The target is a hemerythrin domain-containing protein from Eubacteriales.

Target sequence: MINLEQLKKQHASIEEELDIILSLTFKEEYIDLLGDITLHINKLAGLLNIHLLSEDDFMYPALRDSKDTEIKNMASSYSDEMGGLVTEFTEYKNRFNTRNKVLAAEAEFRPMTKIVLGKIKSRMDKENKNLYRLIAEKNL

Starting nanobody, numbered sequentially along its chain: EVKLVESGGGLVQPGGSLRLSCAASGSSFSFLRMGWYRQTPGKQRDLVADISFLGITKYGDSVKGRFTISRDNTKNTVYLQMNSLKPEDTAVYYCYGRFGRSKQYWGQGTQVTVSS

In silico complex, binder last:
């Protein structure tokens, strides 16, 4: 049985960090806040890793074994998308995980932050609305 | 499933230009890292250029300054603008896409020939 309540709690924790990072990054004085911003980027990375392990250990194996073609296809697509997103987030984190790195590529930081964090948020919303709902309806 | 279709190859004189296109099918295009490799007979495929969905680009040393990769997520398409072409650029150019490290997709390839 997939523990949807745990997965949804992990989404809520991730969303909280996304909101903090975006709020700080788009203030006029964000340069003075880079210490706080990079701290939260690293915290977000940890939360994402825990969430992916939860999905990889329990949710996706169960969905791949389902006889329901709709849920198998959705799970495969969502898993591919999340793999791509996590890879790009890791590159983003490594590019911007210290104040000095952000300052060296300042013009790129805020646009890339908006793109990658926006995609994480949108992707979790799709999981909540579509995949997790189907899992619950089909007692998986 | 992602399907990749290249276009834009052909014969061009040295110093000329070509623009390659790679159209991708599938709703997951915006999560792909996309790029181009090229291959001459008997050799391994060499990286030409790739671009992440964040717009971060990478180029092979022999094409830096001459080739430009770009992407248009609204058209699910990646472009390779090739300028100042040289005979050593002659190869089959393969579009590729990948989700992180696990799944890779390749196009059929398009021939680029640079000769006088």
């Amino acid at each position: 049985m997939i523990n949807l309540e745990q997965l949804k709690k992990q989404h809520a924790s991730i969303e909280e960090e996304l909101d903090i990072i975006l709020s700080l990054t788009f203030k006029e004085e964000y340069i003075d806040l880079l210490g706080d911003i990079t701290l939260h980027i690293n915290k977000l990375a940890g939360l994402l890793n825990i969430h992916l392990l939860s999905e990889d250990d329990f949710m996706y194996p169960a969905l791949r074994d389902s006889k329901d073609t709709e849920i198998k296809n959705m799970a495969s697509s969502y898993s591919d998308e999340m793999g791509g997103l996590v890879t790009e987030f890791t590159e983003y984190k490594n590019r911007f995980n210290t104040r000095n790195k952000v300052l060296a590529a300042e013009a790129e930081f805020r646009p890339m932050t908006k793109i990658v964090l926006g995609k994480i948020k949108s992707r979790m919303d799709k999981e909540n609305k579509n995949l997790y709902r189907l899992i619950a309806e089909k007692n998986l | 499933e992602v399907k990749l279709v290249e276009s834009g190859g052909g014969l061009v004189q040295p110093g000329g230009s070509l623009r390659l296109s790679c159209a991708a099918s599938g709703s997951s295009f915006s999560f792909l890292r996309m790029g181009w490799y090229r291959q001459t007979p008997g050799k391994q495929r060499d990286l030409v250029a790739d671009i992440s969905f964040l717009g971060i680009t990478k180029y092979g040393d022999s094409v830096k300054g001459r080739f430009t990769i770009s992407r248009d997520n609204t058209k699910n398409t990646v472009y390779l603008q090739m300028n100042s072409l040289k005979p050593e650029d002659t190869a089959v150019y393969y579009c590729y896409g990948r989700f992180g490290r696990s799944k890779q997709y390749w196009g059929q390839g398009t021939q680029v020939t640079v000769s006088s």

Every structure and binding effect described here was predicted by computation rather than measured.

## Round 1: Arg33Lys

With Arg33Lys in CDR1, the nanobody was predicted to bind more weakly. Arg33 had formed salt bridges with the target's Glu88 and Glu91, whereas the variant could not be placed reliably. Lysine kept the positive charge, so arginine's longer reach and broader hydrogen-bonding group probably mattered. The starting design was retained.

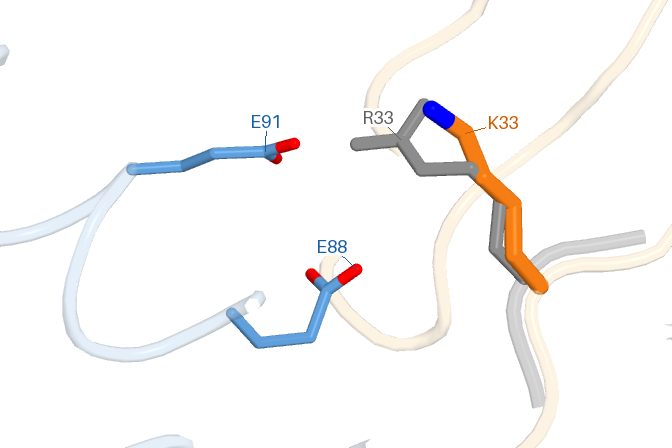
Arg33Lys beside target Glu88 and Glu91, with the old side chain in gray, the new one in orange and target residues in blue. The close-ups each come from a single predicted structure, whose polar contacts are dashed; the description keeps to bonds found in a majority of the models.

## Round 2: Lys103Leu

Lys103Leu, in CDR3, was predicted to make the nanobody bind more weakly and was dropped. Lys103 had rested against the target's Asp80 and formed a salt bridge with it. The variant's position was uncertain, but leaving that acid without a polar partner was a plausible cost.

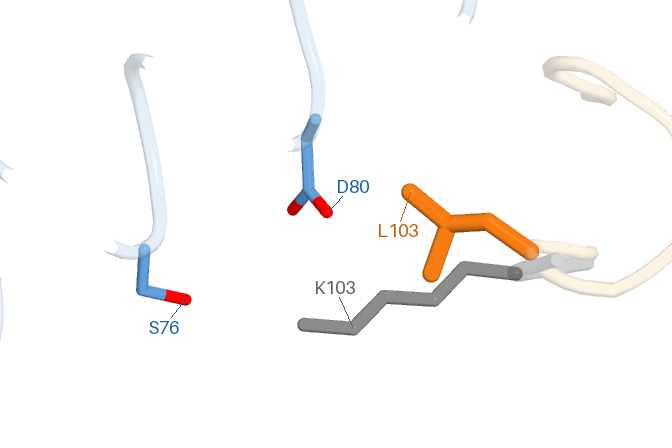
Lys103Leu overlaid on the earlier design's pose, near target Ser76 and Asp80.

## Round 3: Phe31Asn

The CDR1 variant Phe31Asn was predicted to bind more weakly and was set aside. Phe31 had lain against the target's Glu81 and Leu85, and no dependable arrangement emerged with asparagine. A small polar amide was probably a poor replacement for a broad aromatic surface.

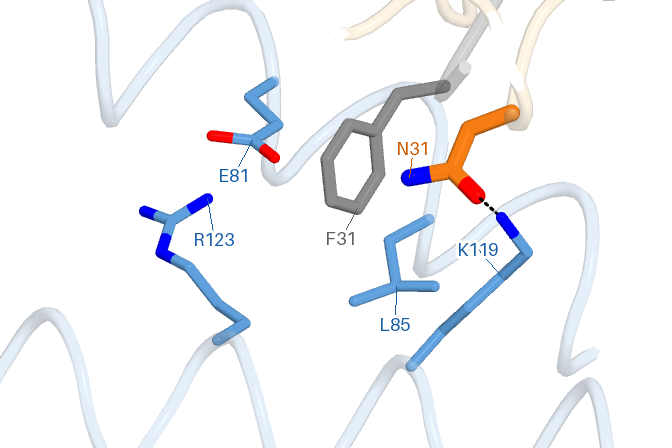
Phe31Asn with target Glu81, Leu85, Lys119 and Arg123.

## Round 4: Ser52Ala + Phe99Tyr

Combining Ser52Ala + Phe99Tyr gave a nanobody predicted to bind more weakly, so neither was kept. In CDR2, Ser52 had hydrogen-bonded to the target's Glu88, while Phe99 in CDR3 had leaned on target Asp80. The pair removed a hydroxyl at one site and added one at the other. With the complex left uncertain, neither change could be singled out.

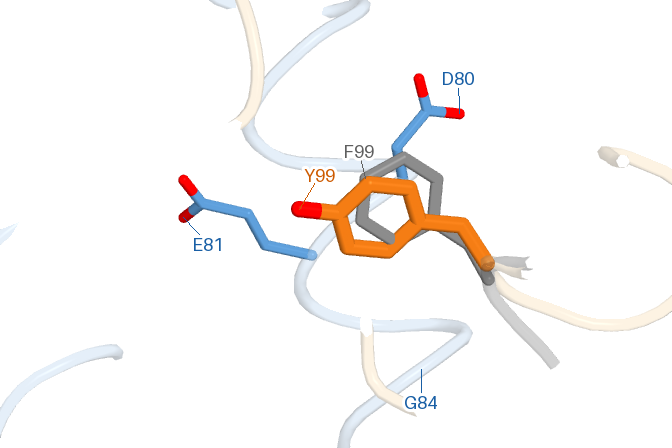
Phe99Tyr superimposed on the earlier design's pose, beside target Asp80, Glu81 and Gly84.

## Round 5: Gly100Thr

Gly100Thr in CDR3 left predicted binding about the same. Gly100 had only grazed the target's Gly83, Gly84 and Thr87. Threonine settled against Gly83, and the binder's Phe99 gained contact with target Gly84. There was apparently room for a side chain but little benefit in filling it, so glycine stayed.

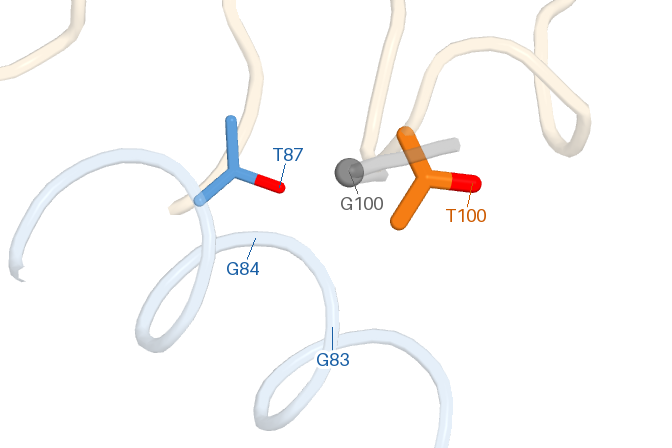
Gly100Thr with target Gly83, Gly84 and Thr87.

## Round 6: Ser52Thr + Ile56Arg

The CDR2 pair Ser52Thr + Ile56Arg produced a variant predicted to bind more weakly, and it was discarded. Ser52 had hydrogen-bonded to target Glu88 and Ile56 had touched target Met112, but the new contacts could not be established. Branching at position 52 may have caused crowding, or a charge at 56 may have suited the methionine poorly. The round did not separate these possibilities.

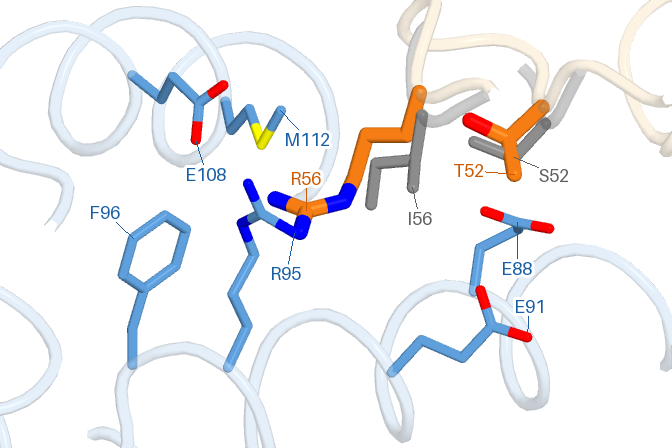
Ser52Thr + Ile56Arg overlaid on the earlier design's pose, near target Glu88, Glu91, Arg95 and Met112.

## Round 7: Ser52Gly

With Ser52Gly, the nanobody was predicted to bind more tightly and became the best design so far. Glycine gave up serine's hydrogen bond and scarcely reached the target's Glu88. Nearby, the binder's Ile56 gained packing against target Glu91, and its Lys58 replaced Arg33 as that glutamate's salt-bridge partner. Removing the side chain may have let CDR2 settle more favorably, outweighing the lost bond.

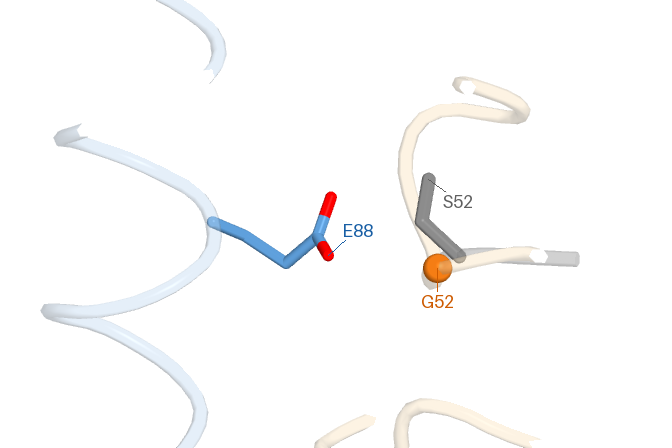
Ser52Gly beside target Glu88.

## Round 8: Ser28Ile + Phe31Trp + Leu54Val + Arg101Ser

Added to the Gly52 design, Ser28Ile + Phe31Trp + Leu54Val + Arg101Ser gave a nanobody predicted to bind more tightly, and all were carried forward.

In CDR1, Ser28 had by then only brushed target Glu81, and Ile28 made no lasting contact. Trp31 lay against target Lys119, whereas Phe31 had met Glu81 and Leu85. In CDR2, Leu54 had touched the target's Glu88, Tyr92, Ile115 and Val116. The shorter Val54 fitted against target Met112 and Val116 and, like its neighbor Phe53, gained a backbone hydrogen bond to Glu88.

In CDR3, Arg101 had lacked a stable partner, but Ser101 engaged target Asp80 through backbone and side-chain hydrogen bonds, while the binder's Lys103 lost its packing and salt bridge there. The binder's Arg33 also regained its salt bridge to target Glu91, and its Phe99 met target Glu81. Better CDR2 fit and the new hold on Asp80 were plausible contributors, though this round isolated neither.

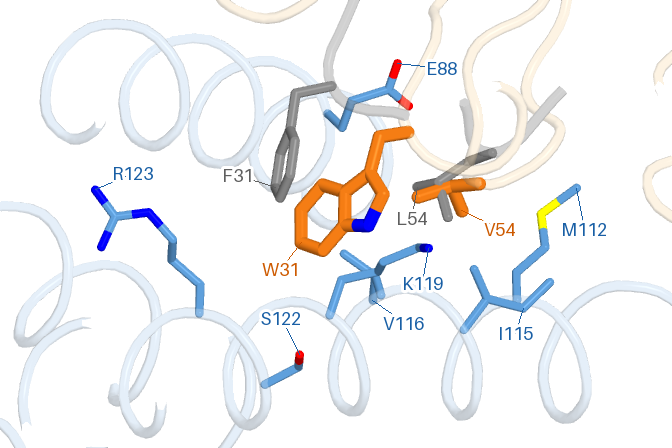
Phe31Trp + Leu54Val with target residues including Glu88, Met112, Val116 and Lys119.

## Round 9: Phe53His

Phe53His in CDR2 was predicted to make the nanobody bind far more weakly, so phenylalanine stayed. Phe53 had packed against the target's Leu85, Glu88 and Lys119 alongside its backbone bond to Glu88. The variant had no trustworthy placement. Histidine's smaller, more polar ring probably covered the leucine and the carbon stems of the charged residues less well.

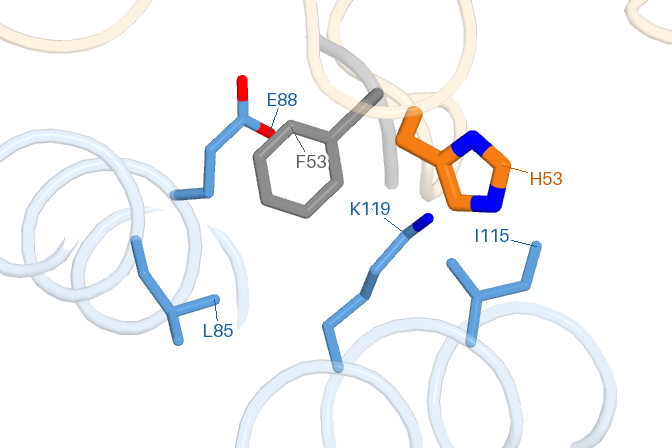
Phe53His superimposed on the earlier design's pose, with target Leu85, Glu88, Ile115 and Lys119.

## Round 10: Val54Ile + Ser102Asn

The Val54Ile + Ser102Asn variant was predicted to bind far more weakly and was rejected. Ile54 kept the backbone bond to target Glu88 and the contact with Val116, but traded Met112 for packing against Glu88, Tyr92 and Ile115. In CDR3, Ser102 had made backbone and side-chain hydrogen bonds to target Asp80, whereas Asn102 found no lasting partner. Those lost bonds, the extra bulk at 54, or both could have been responsible.

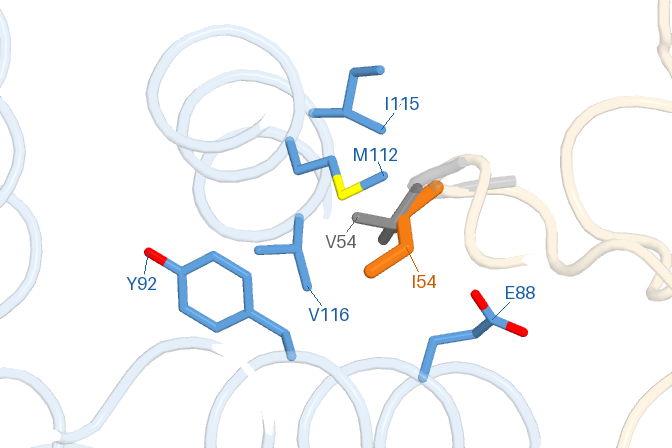
Val54Ile with target Glu88, Tyr92, Met112, Ile115 and Val116.

## Round 11: Val54Leu

Restoring the original residue through Val54Leu left the nanobody predicted to bind far more weakly, and valine was retained. Val54 had bonded to target Glu88 and nestled against Met112 and Val116, while the leucine variant could not be positioned with confidence. This substitution isolated valine's advantage in the current design, suggesting that the site now needed a compact hydrophobic side chain.

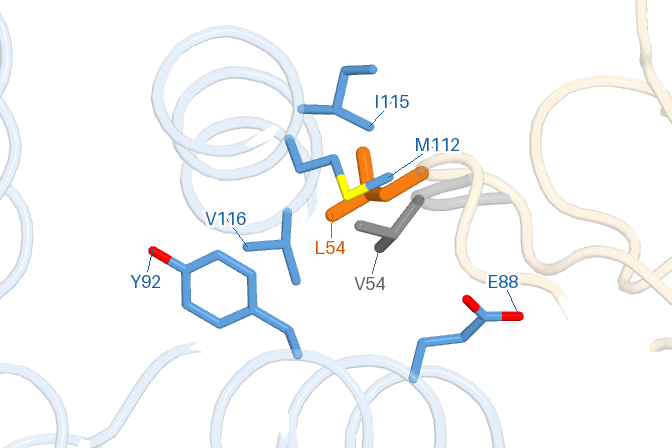
Val54Leu overlaid on the earlier design's pose, with target Glu88, Tyr92, Met112, Ile115 and Val116.

## Round 12: Trp31Ile + Ser101Arg

With Trp31Ile + Ser101Arg, the design was predicted to bind far more weakly, and neither was adopted. Trp31 had rested on target Lys119 and Ser101 had hydrogen-bonded to target Asp80, but the variant's contacts were unclear. Isoleucine lacked the aromatic face, and arginine may have been too bulky for serine's close approach despite its complementary charge. Either could have explained the loss.

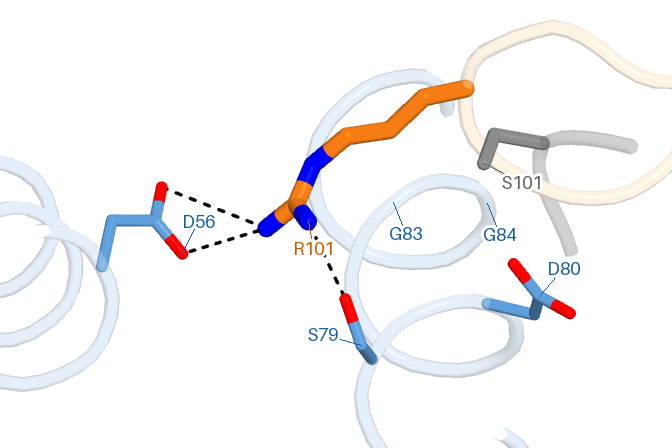
Ser101Arg with target Asp56, Ser79, Asp80, Gly83 and Gly84.

## Round 13: Ser30Asp

The CDR1 variant Ser30Asp was predicted to bind about as tightly as the best design so far, which remained in place. Aspartate preserved the backbone hydrogen bond to target Lys119 but lost the one from serine's side chain. No salt bridge appeared, although general attraction to the lysine may have offset the loss.

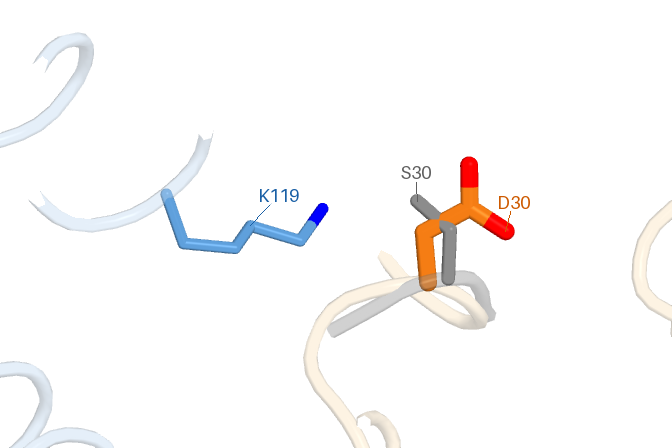
Ser30Asp beside target Lys119.

## Round 14: Arg98Leu

Arg98Leu in CDR3 yielded a nanobody predicted to bind more tightly, and it was kept. Neither arginine nor leucine touched the target consistently, so the contacts did not explain the gain. An indirect effect on loop shape or overall charge was possible.

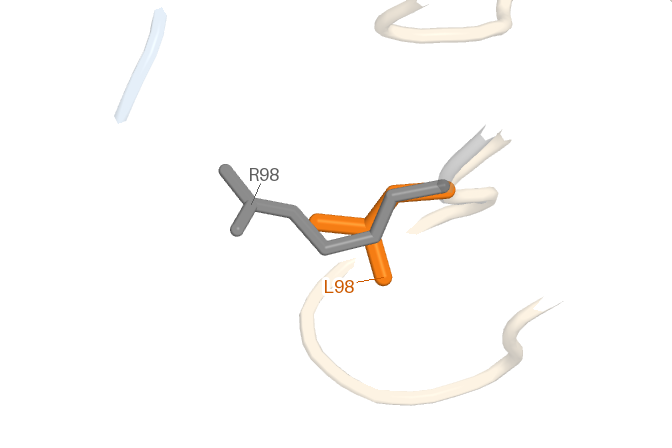
Arg98Leu, with no target residue close enough to be drawn.

## Round 15: Phe99His + Lys103Arg

After Phe99His + Lys103Arg in CDR3, the Leu98 design was predicted to bind more tightly, and both were adopted. His99 lay against target Glu81 as Phe99 had, and Arg103, like Lys103, only skimmed target Asp80. The new contact arose elsewhere, between the binder's Trp31 and the target's Ser122. That suggested a subtle shift in fit, attributable to neither substitution alone.

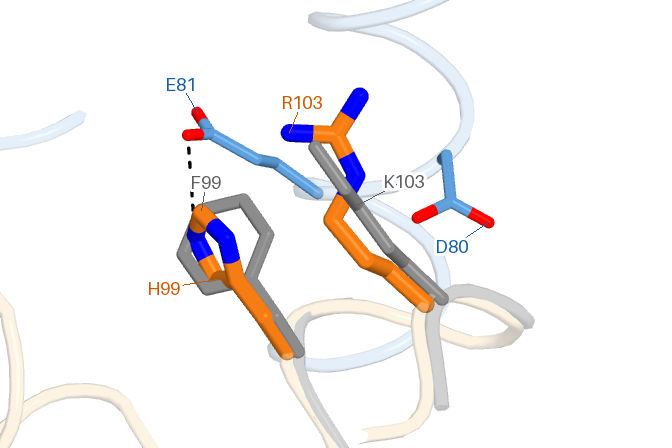
Phe99His + Lys103Arg with target Asp80 and Glu81.

## The final design and what the predictions favor

The best design overall carried Ser28Ile + Phe31Trp + Ser52Gly + Leu54Val + Arg98Leu + Phe99His + Arg101Ser + Lys103Arg. It was predicted to bind far more tightly than the starting nanobody, with a confidently modelled interface.

Final sequence: EVKLVESGGGLVQPGGSLRLSCAASGSIFSWLRMGWYRQTPGKQRDLVADIGFVGITKYGDSVKGRFTISRDNTKNTVYLQMNSLKPEDTAVYYCYGLHGSSRQYWGQGTQVTVSS

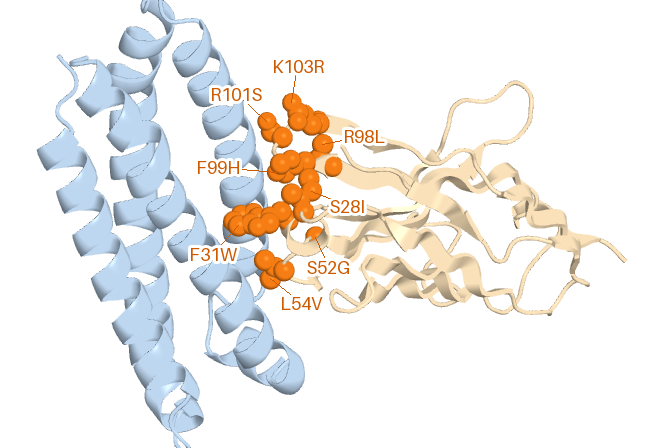
The whole final complex, with the target in pale blue, the binder in pale orange and side chains that differ from the start as orange spheres.

Against this helical surface, the predictions favored closely fitted hydrophobic groups together with polar partners for the target's acids. The binder's aromatic Phe53 covered target Leu85, Glu88 and Lys119, and its Trp31 met Lys119 and Ser122. Compact Val54 and nonpolar Ile56 served the patch around target Met112, with glycine preferred at binder position 52. The binder's Arg33 paired with target Glu88 and Glu91, while its small, polar Ser101 and Ser102 held target Asp80. Leu98 was favored without any steady contact.

The clearest changes to avoid in the binder were smaller, more polar residues at 31 or 53, lysine at 33, leucine at 54 once the surrounding substitutions were in place, and a nonpolar residue at 103 while it supplied the salt bridge to target Asp80. Larger residues at 101 or 102 and arginine at 56 also looked unfavorable, though those losses came only in combination with other substitutions.